Our target is a phenylacetic acid degradation protein from Actinomycetota. The site lies near its N-terminus, where loops, short helical stretches and a piece of strand present a surface rich in charged side chains.

Here is the target's sequence: MEREGPFWDFVAGRAEPPPAARTLGWKLEDVDPSAGTIRIAFEARPEFLNPMGNVQGGFLAAMLDDTLGPALVATLEPDQFAPTIELKVNFLRPARTGTLVGTGRVVHRGGTIAFLEGDLRDAEGTVVATATATARIVRAG

We start from this antibody Fv: VH: QVQLQQPGAELVKPGASVKLSCKASGYTFTIYAMNWVKQRPGQGLEWIGNIFPRSRTTHYNEKFKNKATLTVDTSSSTAYMQLSSLTSDDSAVYYCANFTTRAAYWGQGTLVTVSA VL: DIVMTQAAPSVPVTPGESVSISCRSSKSLKDIVGDDWLYWFLQRPGQSPQLLIYRASKRASGVPDRFSGSGSGTAFTLRISRVEAEDVGVYYCLQLIEDPYTFGAGTKLELK

Here is the predicted structure of the unmutated complex.
Amino acid sequence: MEREGPFWDFVAGRAEPPPAARTLGWKLEDVDPSAGTIRIAFEARPEFLNPMGNVQGGFLAAMLDDTLGPALVATLEPDQFAPTIELKVNFLRPARTGTLVGTGRVVHRGGTIAFLEGDLRDAEGTVVATATATARIVRAG
Amino acid sequence: QVQLQQPGAELVKPGASVKLSCKASGYTFTIYAMNWVKQRPGQGLEWIGNIFPRSRTTHYNEKFKNKATLTVDTSSSTAYMQLSSLTSDDSAVYYCANFTTRAAYWGQGTLVTVSA
Amino acid sequence: DIVMTQAAPSVPVTPGESVSISCRSSKSLKDIVGDDWLYWFLQRPGQSPQLLIYRASKRASGVPDRFSGSGSGTAFTLRISRVEAEDVGVYYCLQLIEDPYTFGAGTKLELK
Repeated sequence: MEREGPFWDFVAGRAEPPPAARTLGWKLEDVDPSAGTIRIAFEARPEFLNPMGNVQGGFLAAMLDDTLGPALVATLEPDQFAPTIELKVNFLRPARTGTLVGTGRVVHRGGTIAFLEGDLRDAEGTVVATATATARIVRAG
Repeated sequence: QVQLQQPGAELVKPGASVKLSCKASGYTFTIYAMNWVKQRPGQGLEWIGNIFPRSRTTHYNEKFKNKATLTVDTSSSTAYMQLSSLTSDDSAVYYCANFTTRAAYWGQGTLVTVSA
Repeated sequence: DIVMTQAAPSVPVTPGESVSISCRSSKSLKDIVGDDWLYWFLQRPGQSPQLLIYRASKRASGVPDRFSGSGSGTAFTLRISRVEAEDVGVYYCLQLIEDPYTFGAGTKLELK
């Protein structure tokens, strides 16, 4: 598949990261568009912590959204985009500051709807959260 | 179509500064990095650095860190490079360029001549 | 810094011949998905550089099919079949995998 479009320009360092990706410390570690899989590193910053010193769940959800969405976007044609309709997250264990790694997979893709799943792991490989998502595939023009 | 427009020439004295411009059109200026490249007469190409216009994040080749300053004016889609403390070694053509995953767009270059 | 080496400073050719221009990098230019971030440019006399090949092997829009790129990792080749007079100029490779971006020294294609 030919690497084309804003997503690929961003991951190649030709274009500036989206602000949310910059905030989360988003970094591509692996992508396989034919398999619909992706691996993303994130930086859990002290600013993300709740009073107990654990990463607040909303930030973990944002990391998972920014794992699953790109897994799908990497499979799309340049004139397609895929807004998320639904994201469900299960928080399984506390997460601390440092590196968190998201893995994502396109479970099924029809012509207009895609189903996604993934998880978020800490530096020891422990799953701290899991997610499923539904996205709509739209052609810009 | 993408266009990067640069003035053709600048004649400057040693020790002075010059500010070179590069006006962009035909793409989303605020998102893509603008690169600057030096070419001395009859010689090869050297990357000076780049700037990301929205954040104004800059990256410099260490060789040019104390020579060049990159800025932008996003309202006019124009990138600038200021060269300071000019010497004869700074006499060169200076290009602006936009590199993407599938393309490269170059300005026509500005010939800077440093002469007493 | 990644050093880009074009071993031949010039290559004489007769129109109609095929030629190859080589470029080596001191470090792999391959990204995590296997693409090589090596670009080839032609600079004709008095002109700005023009992109010929992007990501090692892909021909830029409007570039004739007599230009092709090959290679991977640290060794790359630009091939020009059936050289024409308009192909004279200096050919540069550029790596775009890591900052600072670096060019090869250039290979001048000369008639005869």

The prefixes H: and L: mark the antibody's heavy and light chains, each numbered sequentially, and residues without a prefix belong to the target. Every structure and binding outcome here is predicted, not measured. Each variant is made from the best design so far, the incumbent, and compared with it.

## Variant 1: H:Thr57Ile/H:Arg102His

We begin with a pair of edits. H:Thr57, in CDR-H2, has no lasting contact with the target, while H:Arg102, in CDR-H3, lies against Glu4 and forms a salt bridge with it.

The variant ranks better and becomes the incumbent. The histidine still rests on Glu4, without the salt bridge, and the isoleucine finds no steady partner. So that bridge seems dispensable, although this comparison cannot tell us which edit helps.

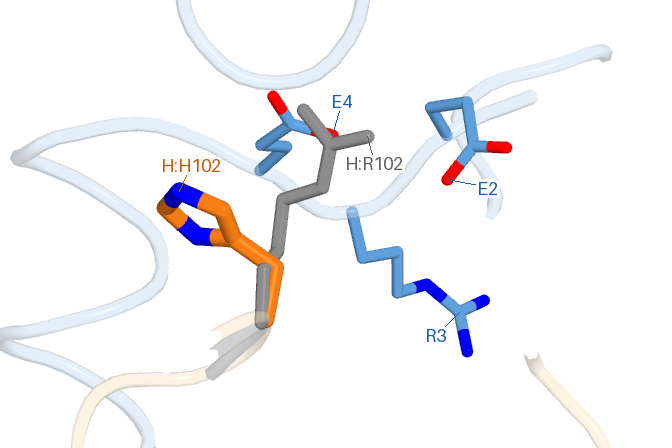
H:Arg102His beside Glu2, Arg3 and Glu4, with the old side chain gray, the new one orange and target residues blue. The close-ups each come from a single predicted structure, whose polar contacts are dashed; a bond that most other predictions lack is treated as absent in the text.

## Variant 2: H:Phe52Tyr

Next we add a hydroxyl to H:Phe52, a CDR-H2 ring that sits against Ala15 and Glu16.

This variant is predicted to bind far worse, and it has no reliable placement on the target. Perhaps the ring fits too snugly to take an extra polar group.

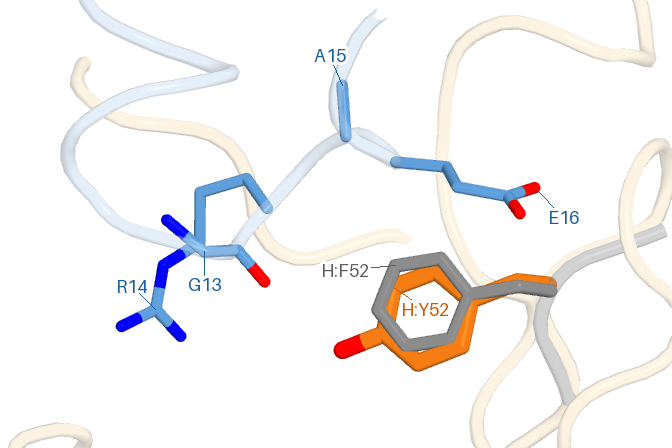
H:Phe52Tyr laid onto the incumbent's pose, near Gly13, Arg14, Ala15 and Glu16.

## Variant 3: H:Thr101Trp

In CDR-H3, H:Thr101 touches Trp8 and Asp9, and hydrogen-bonds to Asp9 through both side-chain and backbone atoms. What does tryptophan do here?

It ranks far worse, leaving no trustworthy complex to inspect. Tryptophan removes a hydroxyl well suited to a carboxylate and adds a great deal of bulk, and either could be responsible.

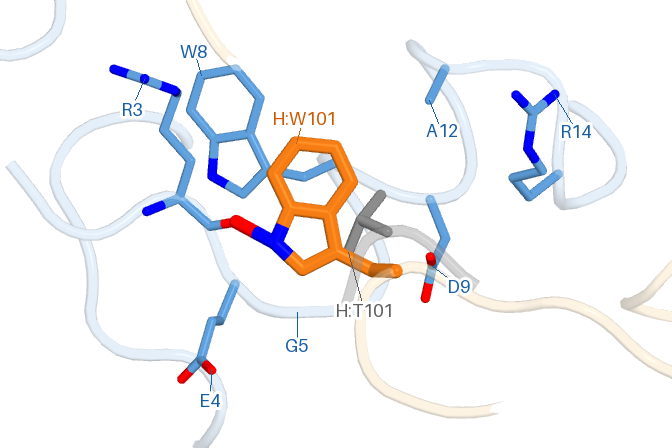
H:Thr101Trp among target residues including Trp8, Asp9 and Ala12.

## Variant 4: L:Ile32Tyr

Moving to the light chain, we put tyrosine in place of L:Ile32, which reaches from CDR-L1 to the strand residues Leu28 and Glu29.

The result is a poorer predicted binder. Tyrosine keeps the contact with Leu28 but loses Glu29, suggesting that the branched aliphatic side chain fits this strand better than a flat ring.

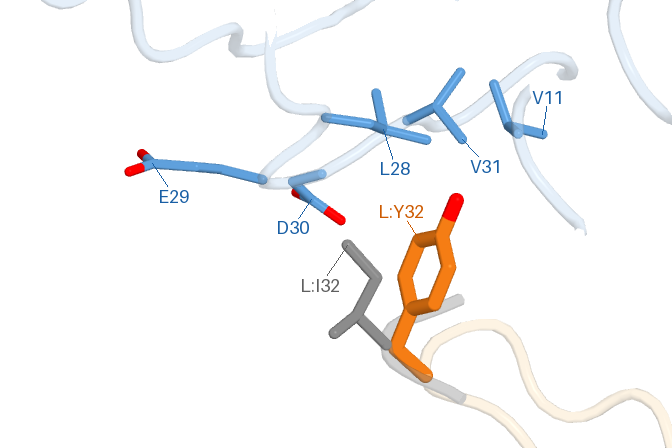
L:Ile32Tyr with Val11 and the stretch from Leu28 to Val31.

## Variant 5: L:Leu96Tyr

L:Leu96, in CDR-L3, makes a backbone hydrogen bond with Arg14. Here it becomes tyrosine.

The edit is predicted to be severely damaging, and the binding geometry becomes uncertain. A backbone bond can still depend on the side chain, and the larger ring may displace either the loop or Arg14.

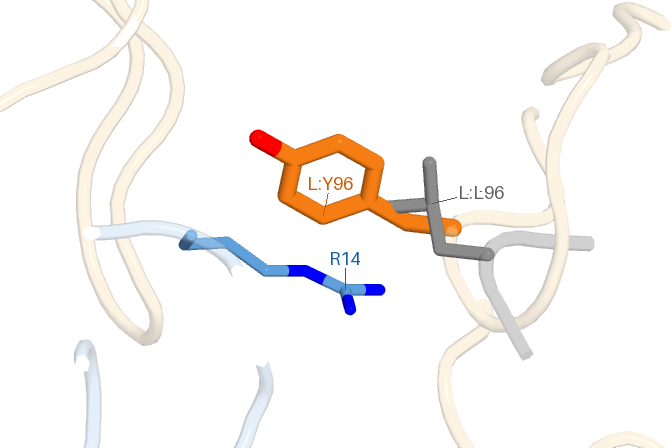
L:Leu96Tyr next to Arg14.

## Variant 6: L:Asp35Leu

Back in CDR-L1, L:Asp35 forms a salt bridge with Arg3. Leucine offers a similar shape without the charge.

This variant is predicted to bind more weakly. Leucine touches Arg3, but the bridge is gone, as is the hydrogen bond from L:Arg55 to the Arg3 backbone. The aspartate probably helps hold this segment of the target in place.

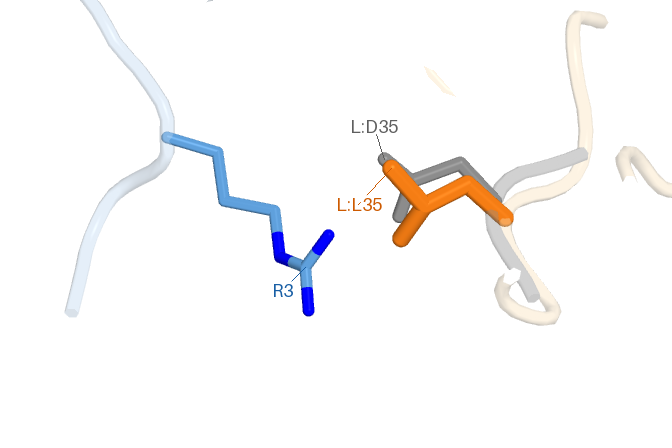
L:Asp35Leu next to Arg3.

## Variant 7: H:Tyr32Asp

Now aspartate replaces H:Tyr32 in CDR-H1. The tyrosine hydrogen-bonds to Asp9 and lies against both Asp9 and Ala15.

We get a far poorer predicted binder. The new carboxylate sits close to that of Asp9, so charge repulsion likely compounds the loss of the ring and its hydrogen bond.

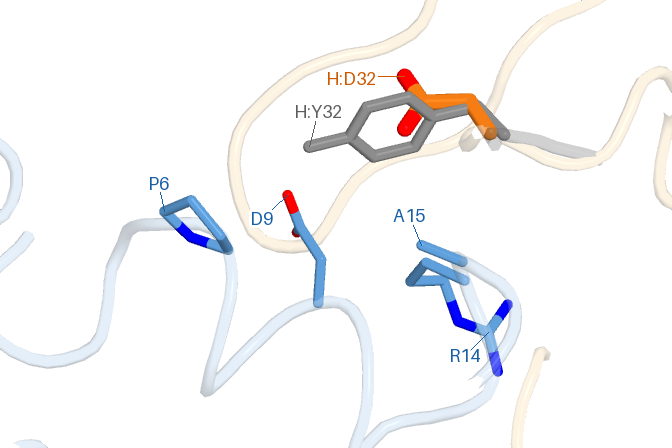
H:Tyr32Asp with Pro6, Asp9, Arg14 and Ala15.

## Variant 8: L:Lys58Tyr

L:Lys58, in CDR-L2, only grazes Glu2. We exchange it for tyrosine.

The edit is predicted to be tolerated, ranking about level with the incumbent, and is not carried forward. The tyrosine brushes Met1, and nearby L:Tyr54 gains a hydrogen bond to Glu2. This position seems too peripheral to matter much.

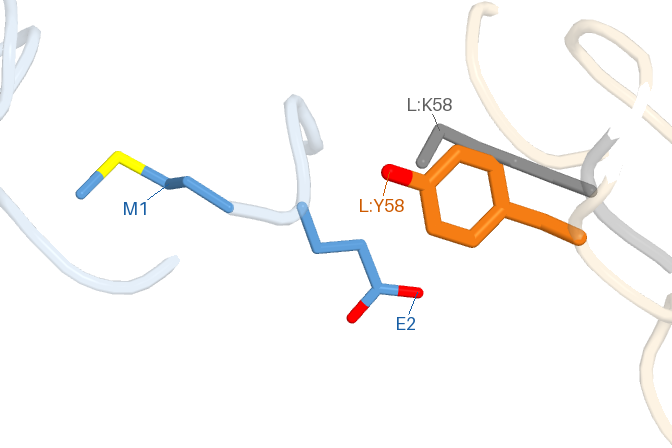
L:Lys58Tyr beside Met1 and Glu2.

## Variant 9: L:Arg55Asp

In the same loop, L:Arg55 rests against Arg3 and hydrogen-bonds to its backbone. Aspartate reverses the charge.

The variant ranks far worse, with no dependable bound arrangement. You might expect an acid to suit Arg3, but its neighbours are Glu2 and Glu4. Aspartate may repel them, and it lacks arginine's reach and hydrogen-bond donors.

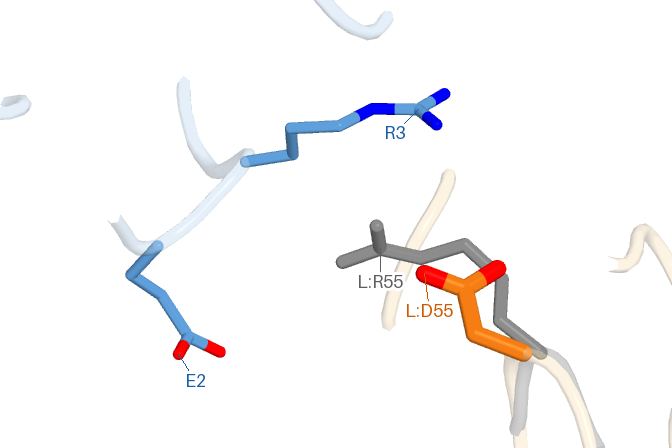
L:Arg55Asp beside Glu2 and Arg3.

## Variant 10: H:Ile31Met/L:Leu96Glu

Both of these positions make backbone hydrogen bonds. H:Ile31, in CDR-H1, pairs with the main chain of Glu16, and L:Leu96 engages Arg14.

Together, the edits are predicted to be very damaging, and the antibody cannot be placed with confidence. An acid near Arg14 sounds attractive, but it may disturb the existing geometry. We cannot separate its effect from that of the methionine.

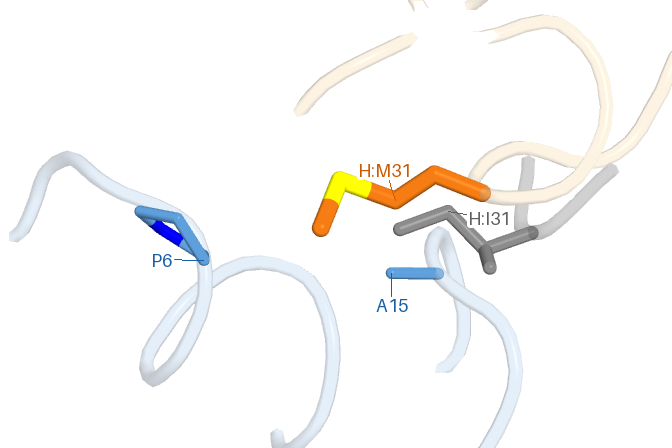
H:Ile31Met with Pro6 and Ala15.

## Variant 11: H:Arg54Phe/L:Leu96Asp

This time L:Leu96, the partner of Arg14, becomes the shorter acid. Phenylalanine also replaces H:Arg54, a CDR-H2 residue that skims Glu16, Pro17 and Pro19.

The variant is predicted to bind far more weakly, and no convincing pose emerges. Losing a positive charge near Glu16 could hurt, as could losing the leucine. Every replacement of L:Leu96 has accompanied a large drop, though only tyrosine was tested alone.

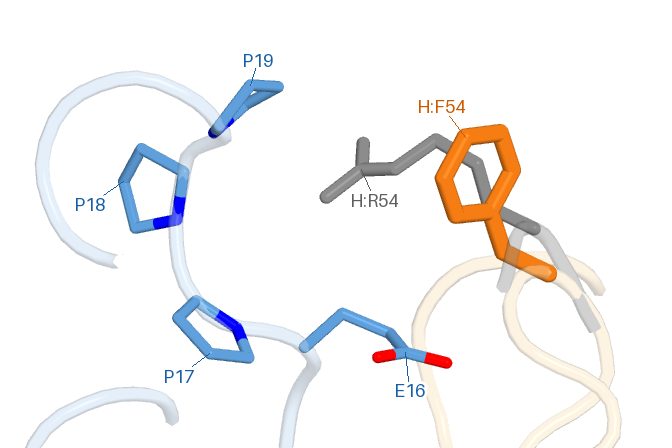
H:Arg54Phe along Glu16, Pro17, Pro18 and Pro19.

## Variant 12: H:Tyr32Trp/L:Tyr54Trp

Here two tyrosines become tryptophans. H:Tyr32 bonds to Asp9 and touches Ala15, whereas the framework residue L:Tyr54 only just reaches Glu2.

This pair ranks far worse, and its contacts are too uncertain to read. Tryptophan may be unable to reproduce the hydroxyl's bond to Asp9, but crowding at either position is also plausible.

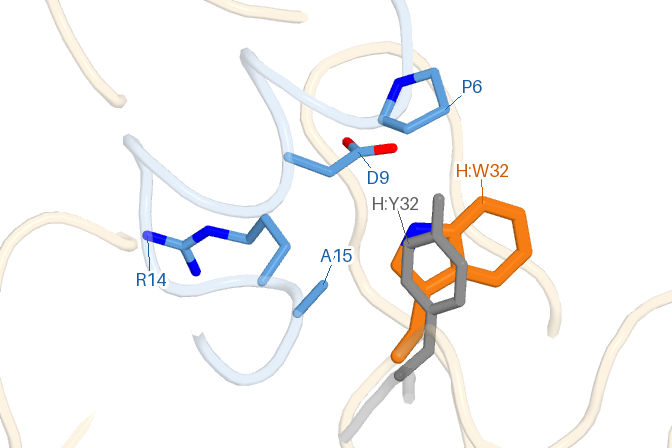
H:Tyr32Trp superimposed on the incumbent's pose, with Pro6, Asp9, Arg14 and Ala15.

## Variant 13: L:Trp37Asn

L:Trp37, in CDR-L1, lays its large ring against Ala12 and Arg14. Asparagine is much smaller and more polar.

The variant is predicted to bind more tightly and takes over as incumbent. Both L:Asn37 and L:Tyr39 now hydrogen-bond to Arg14, and L:Tyr54 bonds to Glu4. In exchange, L:Tyr101 gives up its bond to Arg14, and H:Thr101 loses touch with Trp8. Removing the ring plausibly lets Arg14 settle among polar partners that suit it better.

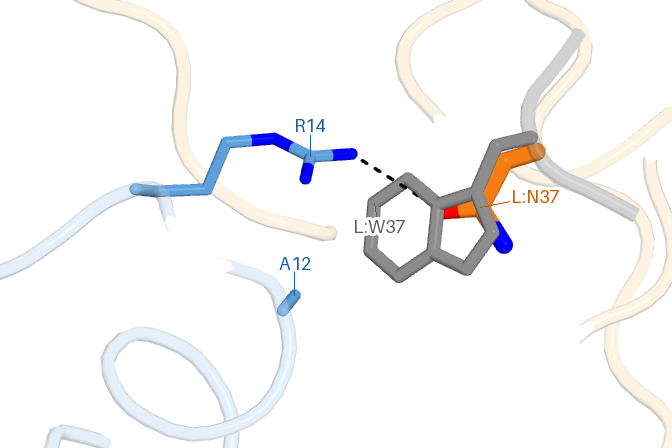
L:Trp37Asn beside Ala12 and Arg14.

## Variant 14: H:His102Arg

Now we return H:His102, which leans on Glu4, to the original arginine.

The reversion ranks worse, so histidine stays. Arginine restores the salt bridge with Glu4, while L:Tyr54 switches its hydrogen bond from Glu4 to Glu2. An exposed bridge may not repay the cost of desolvating and ordering a flexible side chain. This comparison isolates a preference for histidine, at least in the present background.

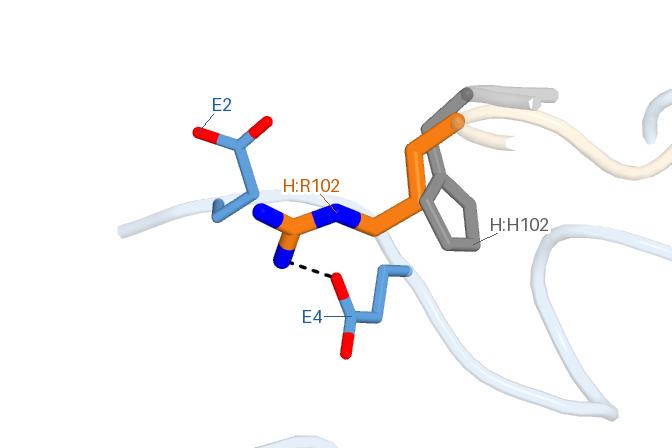
H:His102Arg beside Glu2 and Glu4.

## Variant 15: H:Ser55Tyr/H:Phe99Asp

H:Ser55, in CDR-H2, holds Glu16 through backbone and side-chain hydrogen bonds. H:Phe99, in CDR-H3, makes only glancing contact with Arg14.

With both replaced, we have a much poorer predicted binder whose position on the target is unresolved. Tyrosine may be too large for the serine's place beside Glu16, or the phenylalanine may be needed to support its loop.

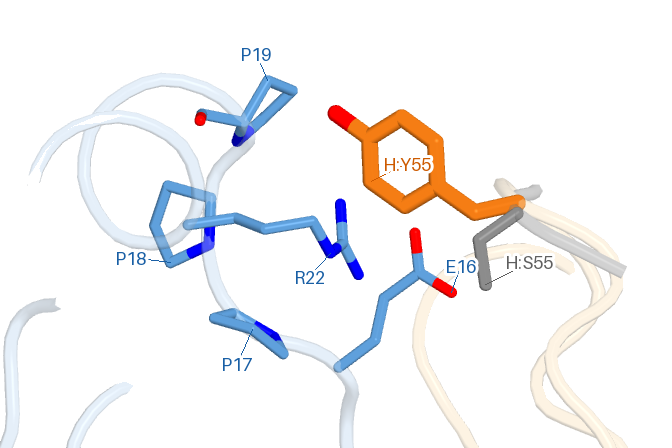
H:Ser55Tyr laid onto the incumbent's pose, with Glu16 through Pro19 and Arg22.

## Variant 16: L:Tyr54His

In the incumbent, the framework residue L:Tyr54 hydrogen-bonds to Glu4. Histidine puts a shorter polar ring there.

The edit is predicted to be advantageous, and we keep it. Histidine scarcely reaches Glu4, and L:Arg55 loses its bond to the Arg3 backbone, but H:Thr100 gains a backbone hydrogen bond with Arg14. The local contacts do not explain the gain, which may reflect a small shift of the whole interface.

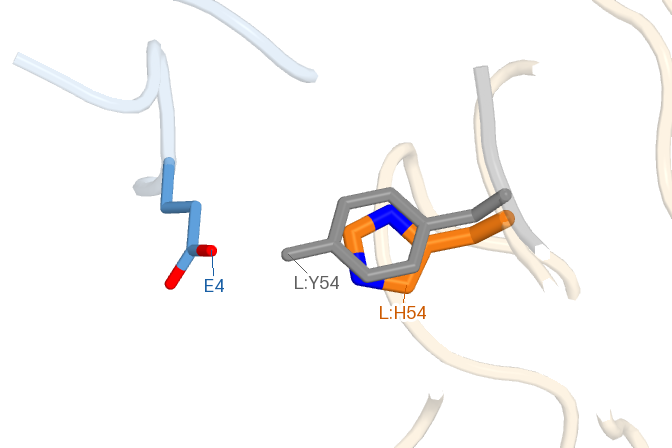
L:Tyr54His next to Glu4.

## The resulting design

Variant 16 is the best overall. It carries H:Thr57Ile/H:Arg102His/L:Trp37Asn/L:Tyr54His, ranks far better than the start, and has a confidently predicted interface.

Here is its sequence: VH: QVQLQQPGAELVKPGASVKLSCKASGYTFTIYAMNWVKQRPGQGLEWIGNIFPRSRITHYNEKFKNKATLTVDTSSSTAYMQLSSLTSDDSAVYYCANFTTHAAYWGQGTLVTVSA VL: DIVMTQAAPSVPVTPGESVSISCRSSKSLKDIVGDDNLYWFLQRPGQSPQLLIHRASKRASGVPDRFSGSGSGTAFTLRISRVEAEDVGVYYCLQLIEDPYTFGAGTKLELK

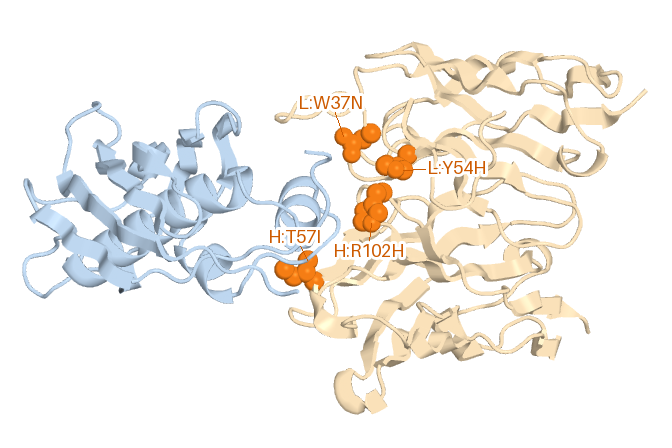
The final complex, with the target pale blue, the antibody pale orange and side chains that differ from the start as orange spheres.

So what does this target want? The predictions favor surrounding Arg14 with hydrogen bonds, from the polar side chains of L:Asn37 and L:Tyr39 and through backbone bonds involving H:Ala33, H:Thr100 and L:Leu96. They favor the hydroxyls of H:Tyr32 and H:Thr101 at Asp9, and the plain ring of H:Phe52 over Ala15 and Glu16. H:Ile31, H:Arg54 and the small H:Ser55 complete the modelled hold on Glu16.

Toward the N-terminus, they favor acidic L:Asp35 for Arg3 and long, basic L:Arg55, which ends up bonded to the Glu2 backbone and salt-bridged to Glu4. Also near Glu4, H:His102 is preferred to arginine and L:His54 to tyrosine. On the strand, aliphatic L:Ile32 suits Leu28 and Glu29.

The predictions argue against enlarging H:Phe52, H:Thr101, L:Ile32 or L:Leu96, against removing the charge of L:Asp35, and against placing acids beside the target's own. Above all, they favor side chains that fit, even over ones that offer a larger surface or an extra salt bridge.